Mutating a minibinder against a putative 3-methyladenine DNA glycosylase

The target was a putative 3-methyladenine DNA glycosylase, or possibly one domain of it: MPDDLAAWLLRDPVLVAPDLLGAVLTHTSAEGAVSVRLTEVEAYRGHRDSEHPDPGSHSYNGRTPRNEVMWGPPGHLYVYFTYGMHFCANVVCGPAGSSSGCLLRAGEVVEGIELARSRRPAAKRDADLARGPARLAQALAIGRGDNGAALDGGRFRLEPPSHRAAGVLSGPRVGVAGPGGSADYPWRFWLPGEPSVSAYRPAKPRPRPHA

The starting binder had 94 residues: MRRRLSRRDRRRLRRLERILRIVMFFMTALYNDAEDSVPLYARLRYLSPFSPIARRLFRILKGIFAVYRVVNRALERFARRLIRAIRRIRRRRR

Structure prediction before any mutation:
Amino acid sequence: MPDDLAAWLLRDPVLVAPDLLGAVLTHTSAEGAVSVRLTEVEAYRGHRDSEHPDPGSHSYNGRTPRNEVMWGPPGHLYVYFTYGMHFCANVVCGPAGSSSGCLLRAGEVVEGIELARSRRPAAKRDADLARGPARLAQALAIGRGDNGAALDGGRFRLEPPSHRAAGVLSGPRVGVAGPGGSADYPWRFWLPGEPSVSAYRPAKPRPRPHA
Amino acid sequence: MRRRLSRRDRRRLRRLERILRIVMFFMTALYNDAEDSVPLYARLRYLSPFSPIARRLFRILKGIFAVYRVVNRALERFARRLIRAIRRIRRRRR
């Protein structure tokens, strides 16, 4: 993992998530490589007793065997199975011993399009191949064995964008039950006008706050 | 020079590949439907303590997801069997 990437991911997920827009995640497997340019990412902060508690985070109520990867070093995937149907993939942020991460919600397949199509034959258009967190995980063939995988250029490589995206929008997170899904946690970030952004439409999207 | 499969083997391979494509289509359609239902699932779960109507609807949606899981597992097993059968035929090239 490049030193720049490690430092970049040590930050608060609310800062990392919008900066991940335009980044390219590549999974290289025996079947070939698929690369997805990220167009929608969500930030999840930490434990109830942390500096930034987040009732929508898997880690809000503490470290468990299931969420242990979130508490580890940055630059690893946290992969979980949810609703009995789907895997979702997160990039772990922040220093080991704290918990935070960025859910990869949607992107455009930019390499390995035919392989992604073969994994997702019900996708109507190429823009739909990774248009949602479960769809993205399926296009990249991310599964249970990928939990804890390093973004070190081996099986998985994360290439940050060359510059920060302009016009990033933010709003409440999708599929979060209770207070963590409210407007108090506007930590879903997406690129406007990108067809690969999921179909969810918040009532009042807002520009990302500047530093 | 690579030897060709027999005419019988080519016909069976095409049939199995067609069936596999159909199975994969249904699996990904179920994944799409389940994912598209996640916002409703989360909302109904949150409202269930406060609304008997929401609680009833949430029970129904949970049942639908249970059916999705059962059907998806069956399709996955069938797809794996199809993939193994396809590989066996392809290995018969001489």

The site consisted of loops, a strand and short helical stretches. From the binder's first helix, Phe25 and Thr28 lay against target Pro121 and Ala122, while Asn32, Glu35 and Asp36 gathered around target Arg135. Binder Tyr31 met target His86 and Gln138, and both binder helices touched target Tyr83 and Met85.

All structures and outcomes here were computed, with no assay behind them. Each variant was built on the best design so far, the incumbent, and compared with it.

The first variant combined Tyr31Gly, Asn32Asp, Arg45Lys and Val67Ile, which greatly weakened predicted binding. The binder could no longer be placed reliably, so its new contacts were unknown. Previously, Tyr31 had rested against target His86 and Gln138, and Asn32 had hydrogen-bonded to target Arg120 and Arg135. Arg45 had only grazed the target, and Val67 had no lasting contact. Glycine removes the ring and tends to loosen a helix, making Tyr31Gly a plausible but unproven cause. The starting design remained the incumbent.

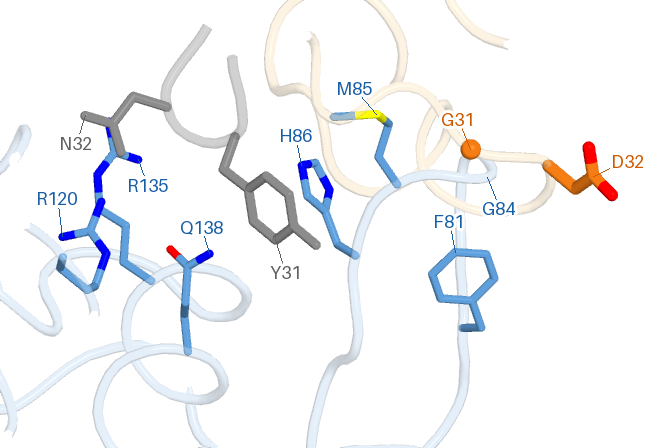
Asn32Asp and Tyr31Gly laid onto the earlier pose near target His86, Arg120, Arg135 and Gln138, with old side chains gray, new ones orange and target residues blue. Throughout, dashed lines are the polar contacts of just the one model drawn; a bond that most other predictions lack is treated as absent in the text.

The binder was next changed by Asn32Asp alone, and predicted binding improved. The asparagine's hydrogen bonds to target Arg120 and Arg135 became salt bridges, and the side chain still lay against Arg135. Aspartate has nearly the shape of asparagine, so it probably added a complementary charge without disturbing the fit. A useful mutation had thus been hidden in an unfavorable group. This variant became the incumbent.

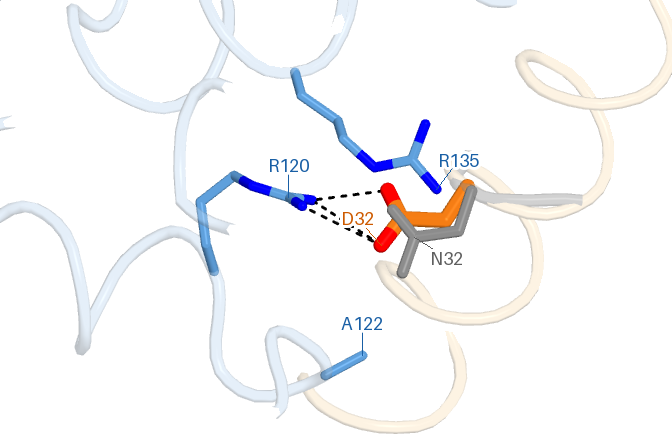
Asn32Asp with target Arg120, Ala122 and Arg135.

For the variant with Phe25Tyr, Ala29Gly, Leu30Ile and Tyr31Gly, the computed verdict was a severely impaired binder, and it was dropped. No dependable binding geometry emerged. In the incumbent, Phe25 had covered target Pro121 and Ala122, and Tyr31 had fitted among target His86, Ala134 and Gln138, while Ala29 and Leu30 made only glancing contact. Another collapse involving Tyr31Gly added to the suspicion against it, although altering Phe25 or putting a further glycine in the helix could also have contributed.

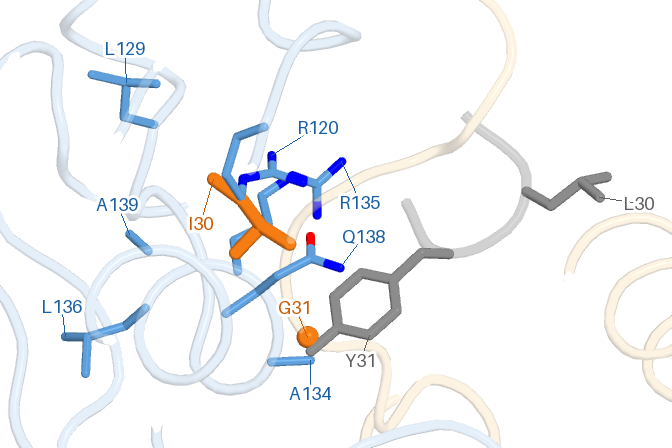
Tyr31Gly and Leu30Ile laid onto the earlier pose near target Arg120, Ala134, Arg135 and Gln138.

Together, Thr28Ser, Ala34Val, Leu40Glu and Asn72His strengthened predicted binding. Ser28 stayed against target Pro121 and Ala122 and added hydrogen bonds to target Arg120 and the Ala122 backbone. Where Ala34 had reached only target Met85, the larger valine also met Tyr83 and His86. On the second helix, Asn72 had no longer been holding target Met85 in the incumbent; histidine restored that contact, while binder Tyr68 lost it. Position 40 stayed out of the interface.

Elsewhere, binder Tyr31, Glu35 and Arg69 gained contacts with target Met85, His86 and Tyr83, respectively. Fuller packing and the new hydrogen bonds may both have helped, but no mutation could be credited separately. All four were carried forward in the new incumbent.

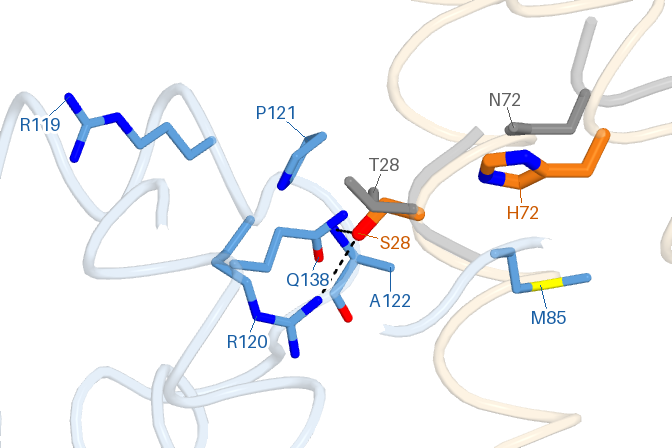
Thr28Ser and Asn72His with target Met85, Arg120, Pro121 and Ala122.

The binder then received Ile83His, with no net effect on modelled binding. Neither side chain at this second-helix position engaged the target, which probably explains why a more polar residue was tolerated. The incumbent was kept.

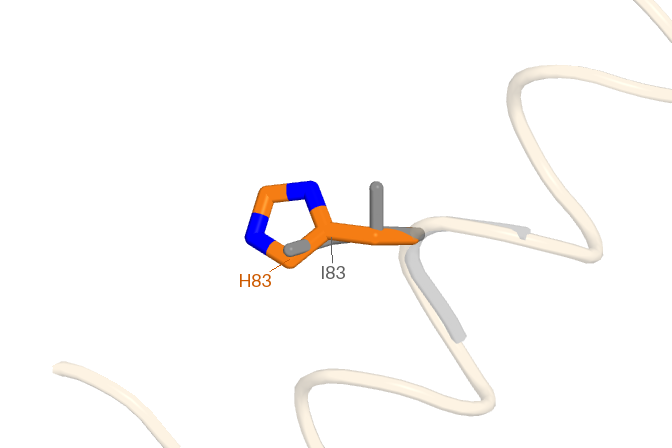
Ile83His, with no target residue near enough to draw.

The Val38Ile variant was predicted to be an equivalent binder and was not adopted. Both residues leaned on target Tyr83 from the first helix. Valine already offered that ring a branched nonpolar surface, and the extra carbon apparently added little.

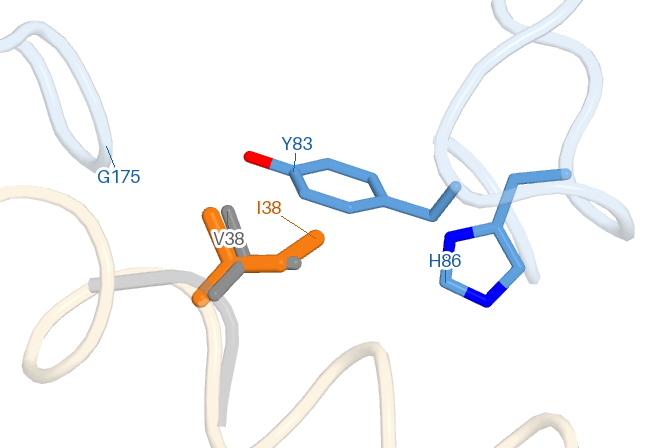
Val38Ile with target Tyr83, His86 and Gly175.

Phe50Ile left predicted binding about as it was. Neither the ring nor its aliphatic replacement held a persistent target contact from this position late in the first helix, and Phe50 stayed.

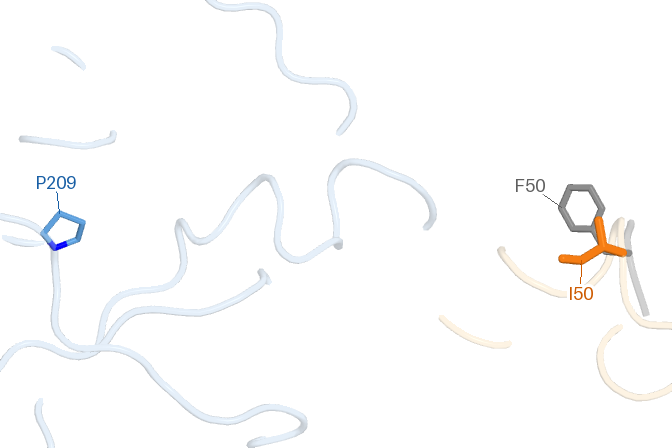
Phe50Ile with target Pro209.

The second helix was changed by Arg81Ala, and no net change in computed binding followed. Position 81 lay outside the interface before and after. Binder Arg69 lost its contact with target Tyr83 at no evident cost, and the incumbent stood.

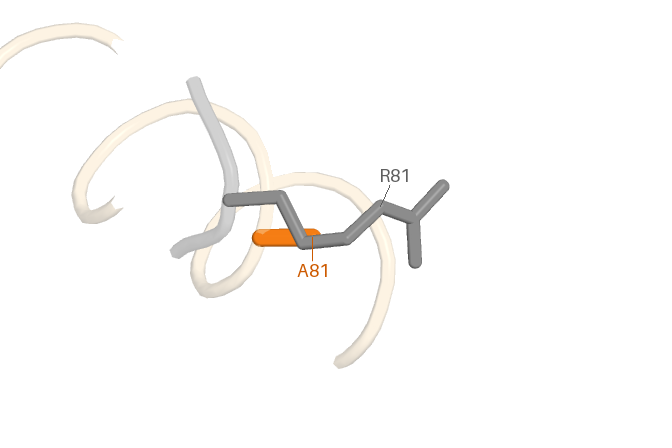
Arg81Ala, with no target residue close enough to show.

For Val34Tyr, Glu35Leu, Arg43Tyr and Arg73Glu together, the prediction was an impaired binder. Tyr34 kept the valine's neighbors and added a hydrogen bond to target His86. Leu35 remained in the interface but gave up the glutamate's salt bridge to target Arg135 and its hydrogen bonds to the backbone of Ala134 and Arg135. Position 43 lost a faint contact with target Ala203 and Lys204, and position 73 had no regular partner either way.

Nearby, binder Ser28 lost its hydrogen bond to target Arg120, Tyr31 traded its hydrogen bonds with target His86 and Ala134 for bonding to the Met85 backbone, and Asp32 gained a backbone hydrogen bond with target Arg135. Removal of the Glu35 carboxylate seemed the likeliest cause of the decline, since leucine cannot replace its polar interactions, but it was not tested alone. The variant was discarded.

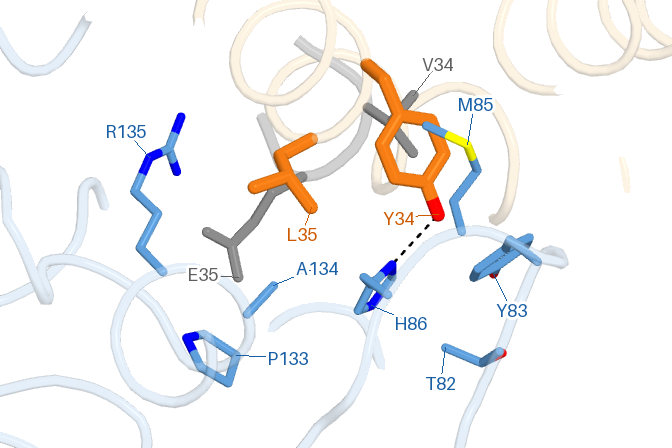
Glu35Leu and Val34Tyr with target Tyr83, Met85, His86, Ala134 and Arg135.

Arg80Gln left modelled binding essentially unchanged and was not kept. Neither residue had a stable target partner from this part of the second helix. Binder Arg69 again slipped off target Tyr83, suggesting that this contact mattered little.

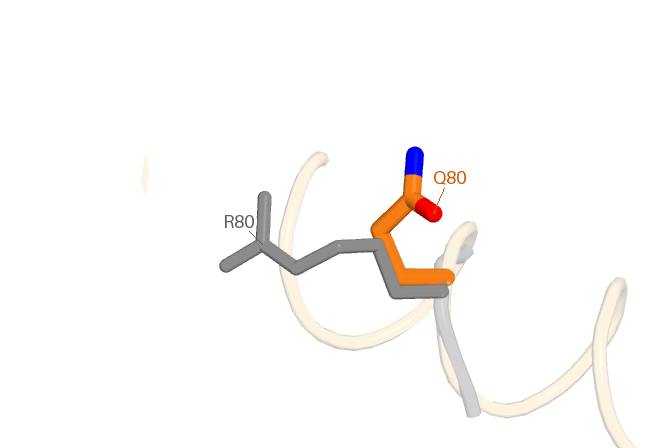
Arg80Gln, with no target residue within drawing range.

When the binder was changed by Leu57Glu, predicted binding stayed about level. The new negative charge sat early in the second helix and, like the leucine, formed no lasting contact with the target. The incumbent remained.

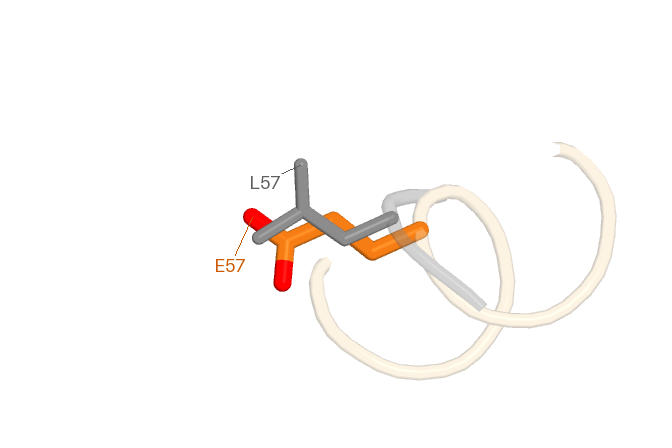
Leu57Glu, with no target residue near enough to appear.

The computed verdict on Asp32Thr was a severely impaired binder. Asp32 had formed salt bridges with target Arg120 and Arg135, whereas the threonine variant had no reliable placement. Lost charge was probably only part of the reason, because neutral asparagine had supported an interface in the starting design. Threonine branches close to the backbone and has a shorter polar reach, so it may have been unable to span the arginines. Asp32 was retained.

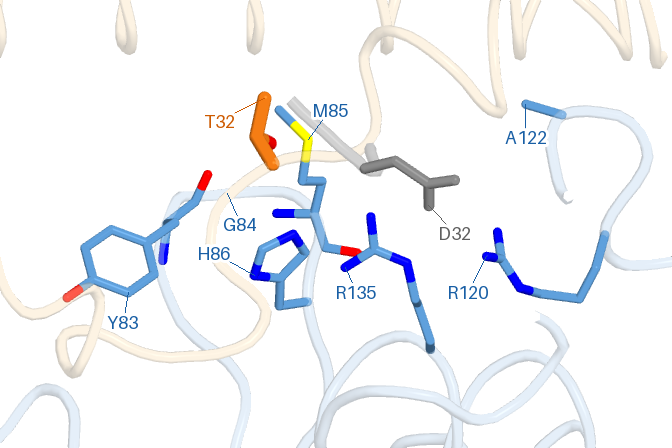
Asp32Thr laid onto the earlier pose near target Arg120, Ala122 and Arg135.

Phe50Tyr made little difference to predicted binding and was set aside. Like phenylalanine and isoleucine, tyrosine found no consistent target partner here, even with a hydroxyl available for hydrogen bonding.

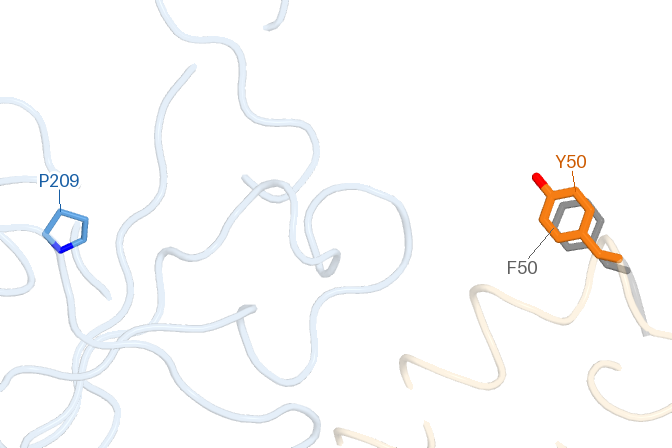
Phe50Tyr with target Pro209.

The binder was changed by Val34Thr, Ala42Val, Arg43Gln and Phe50Tyr, and a large loss of predicted binding followed. The pose became too uncertain to read contacts from. Val34 had nestled among target Tyr83, Met85 and His86, where a polar hydroxyl might be unwelcome. Ala42 had sat against target Gly175 and Ala177, where valine might be too bulky. Arg43 had only brushed the target and Phe50Tyr had been neutral alone, so positions 34 and 42 were the stronger suspects, though their effects could not be separated. None of these mutations was kept.

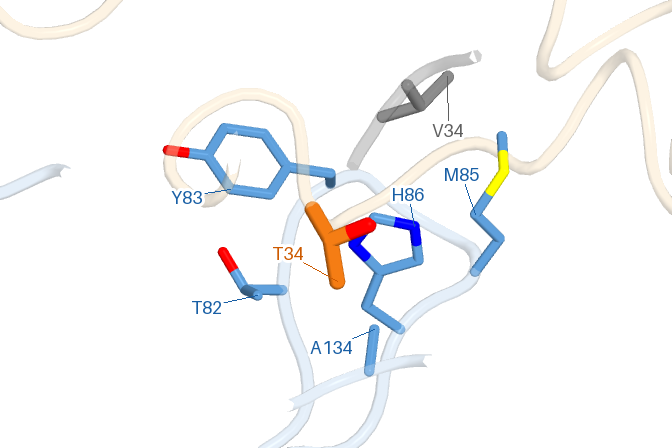
Val34Thr laid onto the earlier pose near target Tyr83, Met85 and His86.

Arg69Glu gave a binder predicted to be about equivalent, and the incumbent stayed. The second-helix arginine had touched target Tyr83 and Gly84, and glutamate kept only Gly84. Neither formed a salt bridge with the target, which may explain why reversing the charge was tolerated.

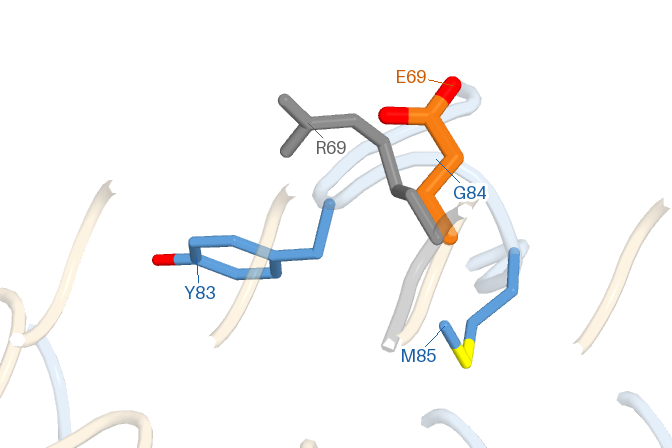
Arg69Glu with target Tyr83, Gly84 and Met85.

The best design overall carried Thr28Ser, Asn32Asp, Ala34Val, Leu40Glu and Asn72His. It had a confidently modelled interface and was predicted to bind better than the start: MRRRLSRRDRRRLRRLERILRIVMFFMSALYDDVEDSVPEYARLRYLSPFSPIARRLFRILKGIFAVYRVVHRALERFARRLIRAIRRIRRRRR

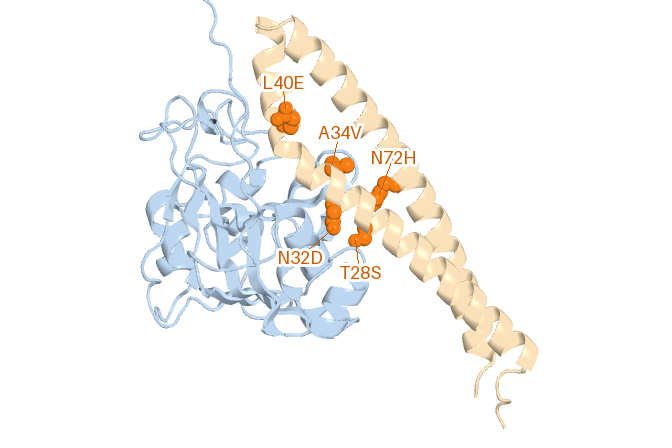
The whole final complex, with the target pale blue, the binder pale orange and the side chains that differ from the start as orange spheres.

The predictions favored a helix that presents acidic side chains to the target's arginines. The clearest evidence was for aspartate at binder position 32, bridging target Arg120 and Arg135, with Glu35 and Asp36 also pairing with Arg135. Grouped mutations gave less direct support for a small hydrogen-bonding serine at 28, tyrosine at 31, a compact nonpolar valine at 34, a small alanine at 42 and histidine at 72. Valine or isoleucine at 38 served about equally against target Tyr83.

The predictions argued against threonine at 32 and, less certainly, against glycine at 31, leucine at 35, threonine at 34 and added bulk at 42. Single mutations away from the interface brought no predicted gain. The favored binder matched charge and reach at target Arg120 and Arg135 and packed closely around target Tyr83, Met85 and His86.